Researcher: The target is a phage tail assembly chaperone protein from an uncultured Caudovirales phage.

Target sequence: MAIVYLEDGRLADQFVMGSEPYVLSDSLVMQPEDYALLTPEAIAAMKQARYDNWYAFITAPRPDPLPEDVSAGLPSEESSVVEV

Starting nanobody, numbered sequentially along the chain: QVQLVESGGGLVQPGGSLRLSCVASGFTSSFYSDNWFRQAPGKEREFVAGVLRIGNITYYADSVKGRFTVSRDDAKNTVYLQMNSLKPEDTGVYYCKRVDVDRGTSLWGQGTQVTVSS

Structure prediction before any mutation:
């Protein structure tokens, strides 16, 4: 955990959360005066929520790819399929 | 576009109660806190109370603990400040401020006047 100040004056509370293979390195960013108002419980809850959201995103079942257009000859430059 | 609009201010006698509302619109973020501040004439804006959306964790300035309660209604995208046992010292313009923790940005409402006077 490290507190740093960004060039625009915002505070970044840097944290690492989780255990292998699910480790998140992230930061809470806000104005210093806003950060100073938070209780330790509120700060911990924000960090936990950030981790839970990230964890849910990376472990979500991937949607099936779009049905492949099996036609040969599609233009290659605009044929990339967005995988979500 | 996010907007915050406060309402519910007015004139009240000492010992009375008021309920302030702050309605947010155009909002899409999931991670934020909503905070109430106040500013008396000739003084700096000061923190009153706040609530995290996630977990509904509340926090208060010492001067209002036990008298004020902050709460949220997600369905109406509204944060409330219930002010009880009002004192002349509580007089001022009350602002809501939303702190977007995802973007590290914040937004102020335009304020609502509260006057506690006999």
């Amino acid at each position: 955990m490290a507190i740093v100040y960004l060039e625009d004056g915002r505070l970044a509370d840097q944290f690492v959360m989780g255990s292998e293979p699910y480790v998140l390195s992230d930061s809470l960013v806000m104005q210093p005066e806003d950060y100073a108002l938070l209780t330790p419980e509120a700060i911990a809850a924000m960090k936990q929520a950030r981790y839970d959201n990230w964890y849910a995103f990376i472990t979500a079942p991937r949607p099936d790819p779009l049905p492949e257009d099996v036609s040969a000859g599609l233009p290659s430059e605009e044929s990339s399929v967005v995988e979500v | 576009q996010v907007q915050l609009v406060e309402s519910g201010g007015g004139l009240v006698q000492p010992g009375g109660s008021l309920r302030l509302s702050c309605v947010a619109s155009g909002f899409t973020s999931s991670f934020y806190s909503d905070n109430w501040f106040r500013q008396a004439p000739g003084k700096e804006r000061e923190f009153v109370a706040g609530v995290l959306r996630i977990g509904n964790i509340t926090y208060y300035a010492d001067s209002v603990k036990g008298r004020f309660t902050v709460s949220r209604d997600d369905a109406k995208n509204t944060v409330y400040l219930q002010m009880n046992s009002l004192k002349p010292e509580d007089t001022g313009v009350y602002y809501c401020k939303r702190v977007d923790v995802d973007r590290g940005t914040s937004l102020w409402g335009q304020g609502t006047q509260v006057t506690v006077s006999s």

Modeller: All structures and binding outcomes here come from computation; none is measured.

Researcher: What happens with V99->I in the binder's CDR3?

Modeller: Predicted binding is essentially unchanged. Valine rests against the target's D34, and isoleucine also reaches M30 and L38. Elsewhere, binder L52 and S106 gain contacts while I57 loses some, so the gains and losses may cancel. The starting design remains the parent.

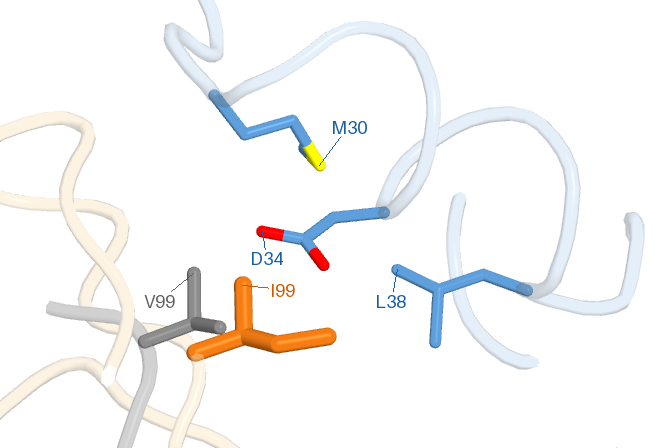
V99->I beside target M30, D34 and L38, with the old side chain gray, the new one orange and target residues blue. Throughout, dashed lines are the polar contacts of just the one model drawn; the text counts only contacts that most of the models share.

Researcher: And Y59->K, in CDR2?

Modeller: That is predicted to be severely damaging. The tyrosine lies against target L37 and L38, whereas the lysine candidate cannot be placed reliably. A flexible, charged chain is probably a poor substitute for a ring covering leucines.

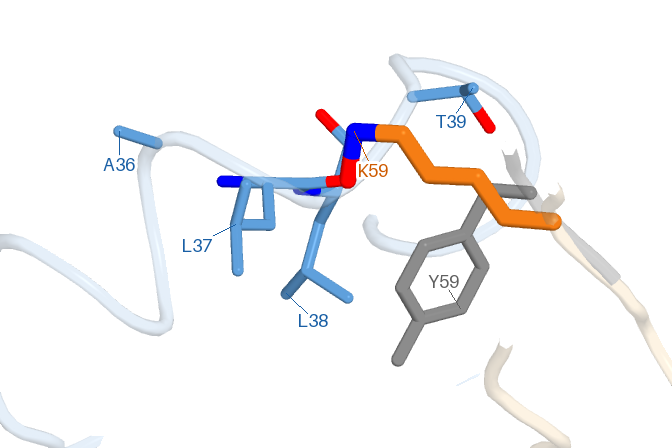
Y59->K with target A36, L37, L38 and T39.

Researcher: How does G104->L in CDR3 fare?

Modeller: It is predicted to bind much worse. Glycine only grazes target R10, V29 and M30, and with leucine no dependable arrangement emerges. The loop may run too close to the target here to admit a bulky side chain.

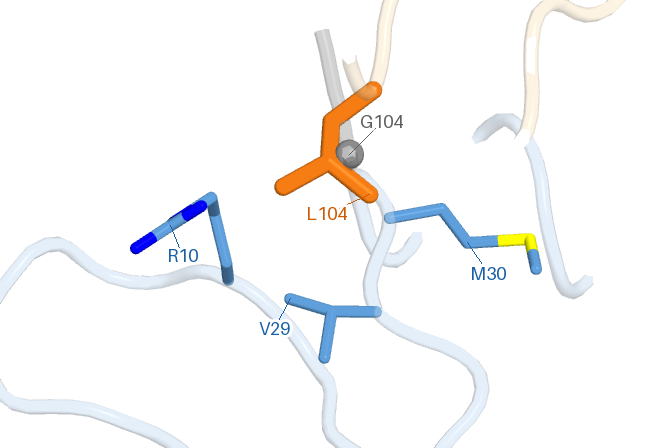
G104->L near target R10, V29 and M30.

Researcher: What about G104->S?

Modeller: Serine is predicted to be tolerated, with no clear gain. It touches target R10 and V29 and hydrogen-bonds to the V29 backbone. Binder Y59 also reaches target T39, but binder R103 loses its backbone hydrogen bond to R10. A small side chain seems to fit, though the parent keeps glycine.

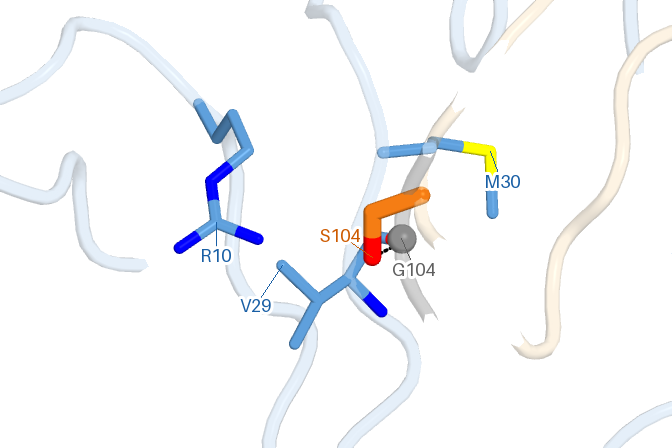
G104->S alongside target R10, V29 and M30.

Researcher: Back at position 99, what does V99->H do?

Modeller: The modelled interface deteriorates sharply. Valine's contact with target D34 gives way to an uncertain binding geometry. Since isoleucine is accepted, the difficulty may be histidine's polarity or its broad ring.

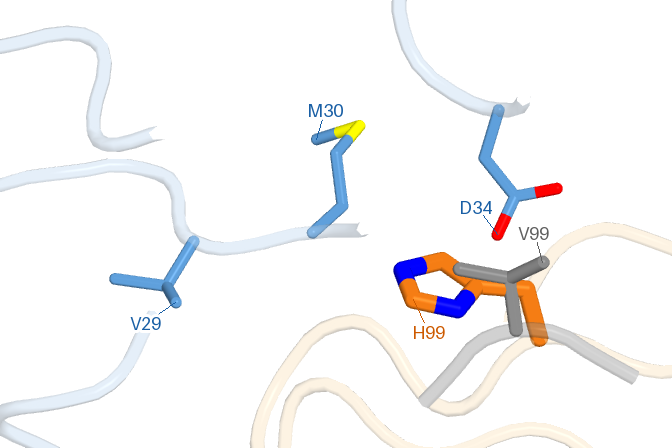
V99->H with target V29, M30 and D34.

Researcher: And G104->N?

Modeller: Predicted binding is reduced, though less than with leucine. Glycine's light touch on the target is replaced by a complex too uncertain to read contacts from. Asparagine is polar like serine but larger, which suggests that size is the main limit here.

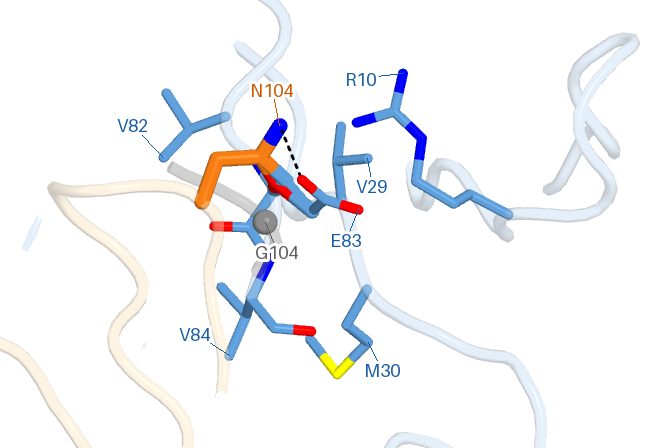
G104->N with target R10, V29, M30, V82, E83 and V84.

Researcher: What does V99->K give?

Modeller: A candidate predicted to bind far worse. Valine sits against target D34, so a salt bridge is conceivable, but no reliable placement appears. Binder K97 already pairs with that aspartate, and position 99 seems better served by a branched hydrocarbon side chain.

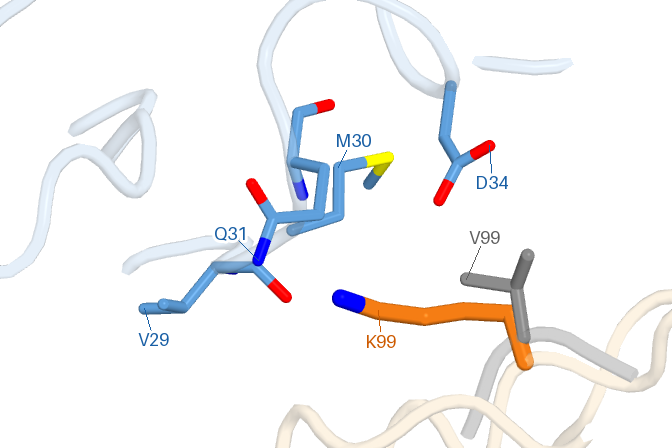
V99->K laid onto the parent's pose, with target V29, M30, Q31 and D34.

Researcher: What is the effect of L52->D in CDR2?

Modeller: Predicted binding falls steeply. Leucine covers A42 and M46 on a target helix, while the aspartate candidate finds no convincing fit. Burying a carboxylate against these nonpolar residues would probably cost it its water without supplying a partner.

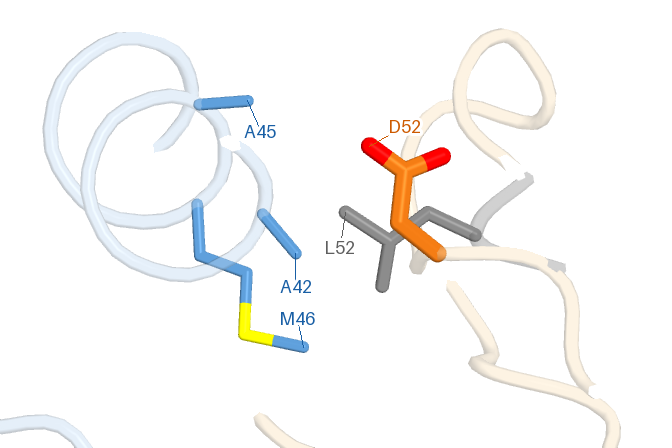
L52->D laid onto the parent's pose, with target A42, A45 and M46.

Researcher: And I54->A, in the same loop?

Modeller: This is predicted to be advantageous. Isoleucine presses against target A49, whereas alanine just brushes A45 and A49. The contacts alone don't explain the gain, but less bulk may let the loop settle more comfortably against the helix. This candidate becomes the parent.

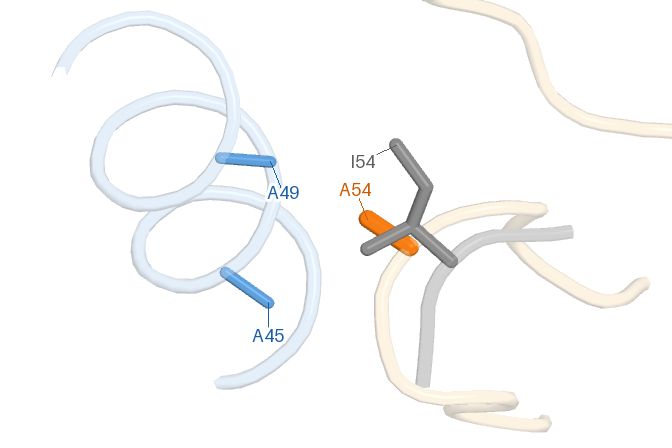
I54->A next to target A45 and A49.

Researcher: From there, what about A54->V?

Modeller: It is predicted to bind worse. Valine restores firmer contact with target A49, and binder V101 reaches target L28, but binder V101 and G104 lose their main-chain hydrogen bonds with target V29. A branched side chain here may shift the binder enough to disturb CDR3. Alanine stays.

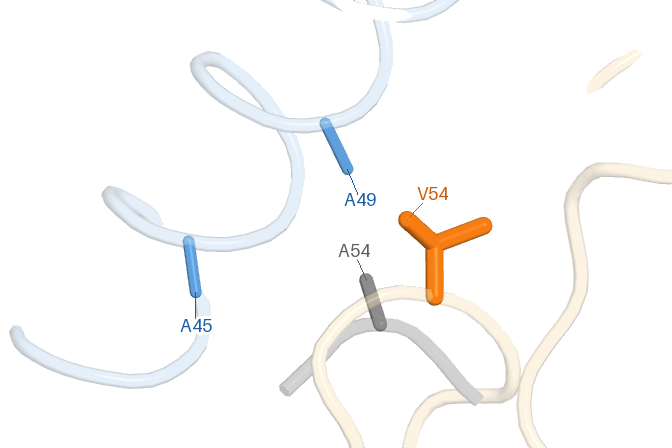
A54->V next to target A45 and A49.

Researcher: How about F31->Y in CDR1?

Modeller: Predicted binding stays about level. Phenylalanine lies across target A49, R50 and N53. Tyrosine keeps R50 and N53 and hydrogen-bonds to N53, but gives up A49. That looks like an even trade, and the parent retains phenylalanine.

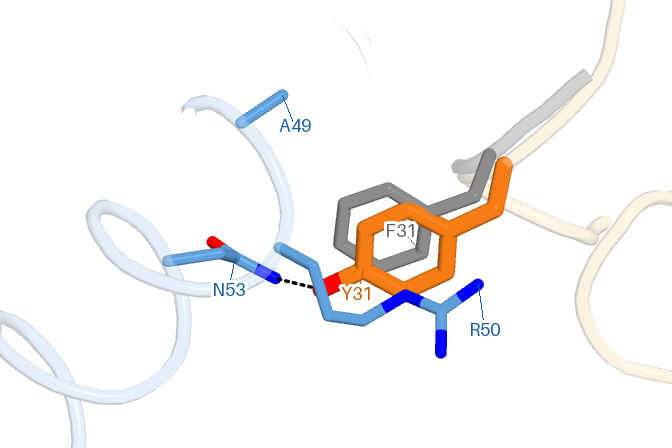
F31->Y with target A49, R50 and N53.

Researcher: What happens with K97->G, at the base of CDR3?

Modeller: The modelled interface deteriorates. Lysine forms a salt bridge with target D34, while glycine makes no lasting contact. The binder also rearranges: framework R45 meets target L37, F47 slides from L37 to L38 and T39, and F31 and L52 each give up some contact. The charge pair probably helps hold the binder in register.

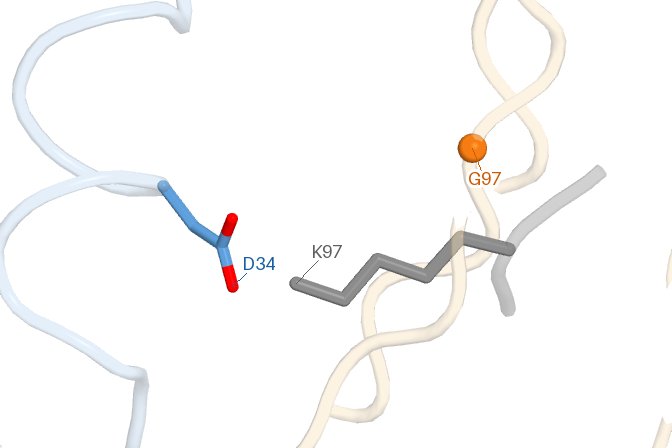
K97->G and target D34.

Researcher: And Y59->F?

Modeller: That substitution is predicted to be damaging, though less so than lysine. Tyrosine touches target L37 and L38, and phenylalanine keeps only L38. The ring seems to do part of the job, with the hydroxyl perhaps helping to position it, although no hydrogen bond is evident.

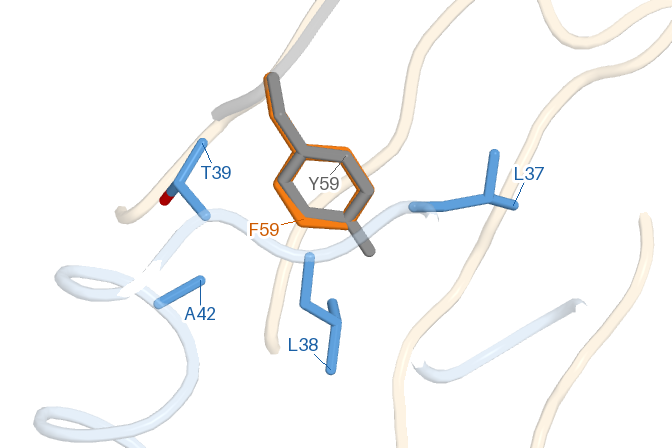
Y59->F with target L37, L38, T39 and A42.

Researcher: What does R103->M do in CDR3?

Modeller: Predicted binding is improved. Both residues hydrogen-bond to target R10 through their backbone, and the neighbouring binder D102 now also nestles against target R50. Methionine adds no side-chain contact, so the cause is uncertain; removing a positive charge near the target's arginines may help. The new parent carries I54->A + R103->M.

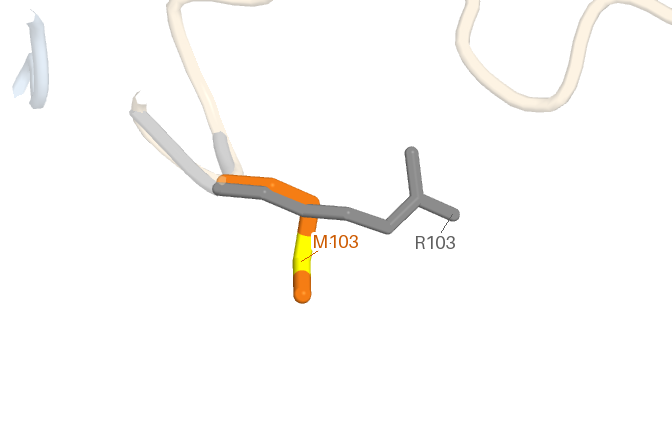
R103->M, with no target residue close enough to be drawn.

Researcher: What about I57->L in CDR2?

Modeller: It is predicted to bind much worse. Either residue touches target A42, and the visible loss lies elsewhere, with binder F31 leaving target A49. That hardly explains so large a drop. Isoleucine's branching close to the backbone may help shape the loop.

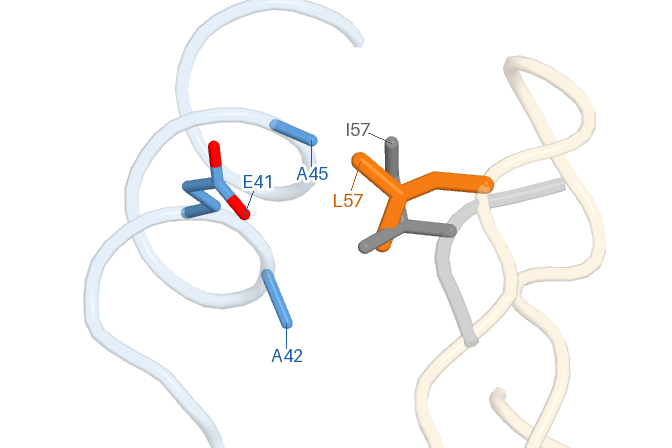
I57->L with target E41, A42 and A45.

Researcher: And V101->Y in CDR3?

Modeller: The modelled interface improves. Valine touches target M30 and M46, and its backbone hydrogen-bonds to R50. Tyrosine gives up M30 and that bond, but lies against L28, M46 and R50, keeping the main-chain hydrogen bond with V29. Binder L52 also gains target A45. The ring probably fills the space between the target's strand and helix more fully, and it is carried forward.

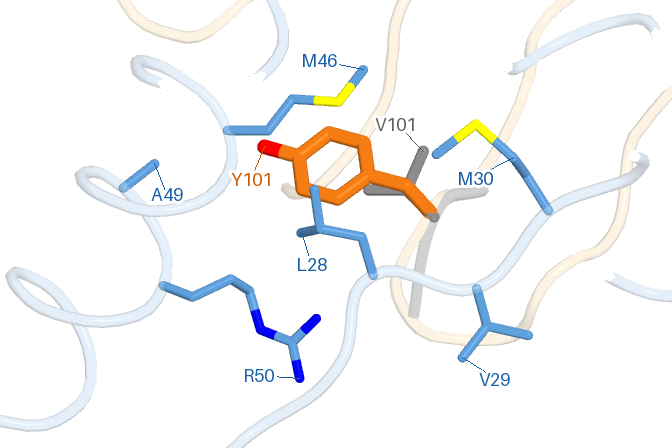
V101->Y among target L28, V29, M30, M46, A49 and R50.

Researcher: Which design comes out best overall?

Modeller: The one with I54->A + R103->M + V101->Y. It is predicted to bind far better than the starting nanobody, and its interface is modelled with confidence.

Final sequence: QVQLVESGGGLVQPGGSLRLSCVASGFTSSFYSDNWFRQAPGKEREFVAGVLRAGNITYYADSVKGRFTVSRDDAKNTVYLQMNSLKPEDTGVYYCKRVDYDMGTSLWGQGTQVTVSS

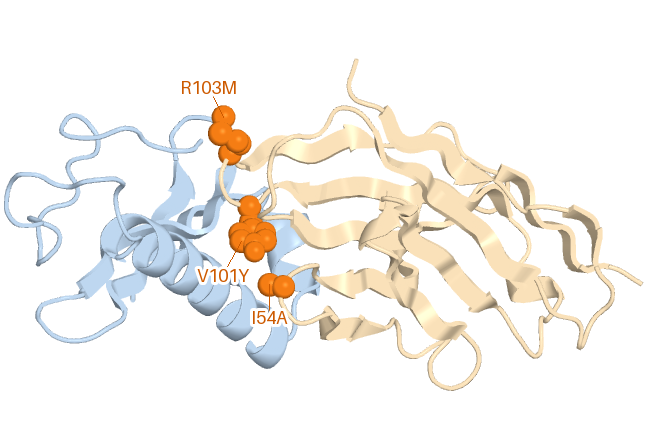
The final complex, with the target pale blue, the binder pale orange and the side chains that differ from the start as orange spheres.

Researcher: What does this target want from a binder?

Modeller: The predictions favor nonpolar cover along the target's helical surface. Binder F37 and F47 meet L37, Y59 meets L38 and A42, and L52 and I57 cover the stretch from E41 to M46. Either phenylalanine or tyrosine at binder position 31 suits the area around R50 and N53.

In CDR3, they favor tyrosine at 101 against target L28, M46 and R50, valine or isoleucine at 99, and methionine over arginine at 103. Binder K97 and D102 supply salt bridges to D34 and R50, while the loop's backbone bonds to V29 and R10. Small residues belong at two positions: alanine at 54, and glycine or serine at 104.

The changes to avoid, going by the predictions, are more bulk at those two positions, aspartate at 52, lysine at 59 or 99, histidine at 99, and removal of the K97 side chain. Even the conservative Y59->F and I57->L reduce predicted binding, so exact shape appears to matter as well as chemical class.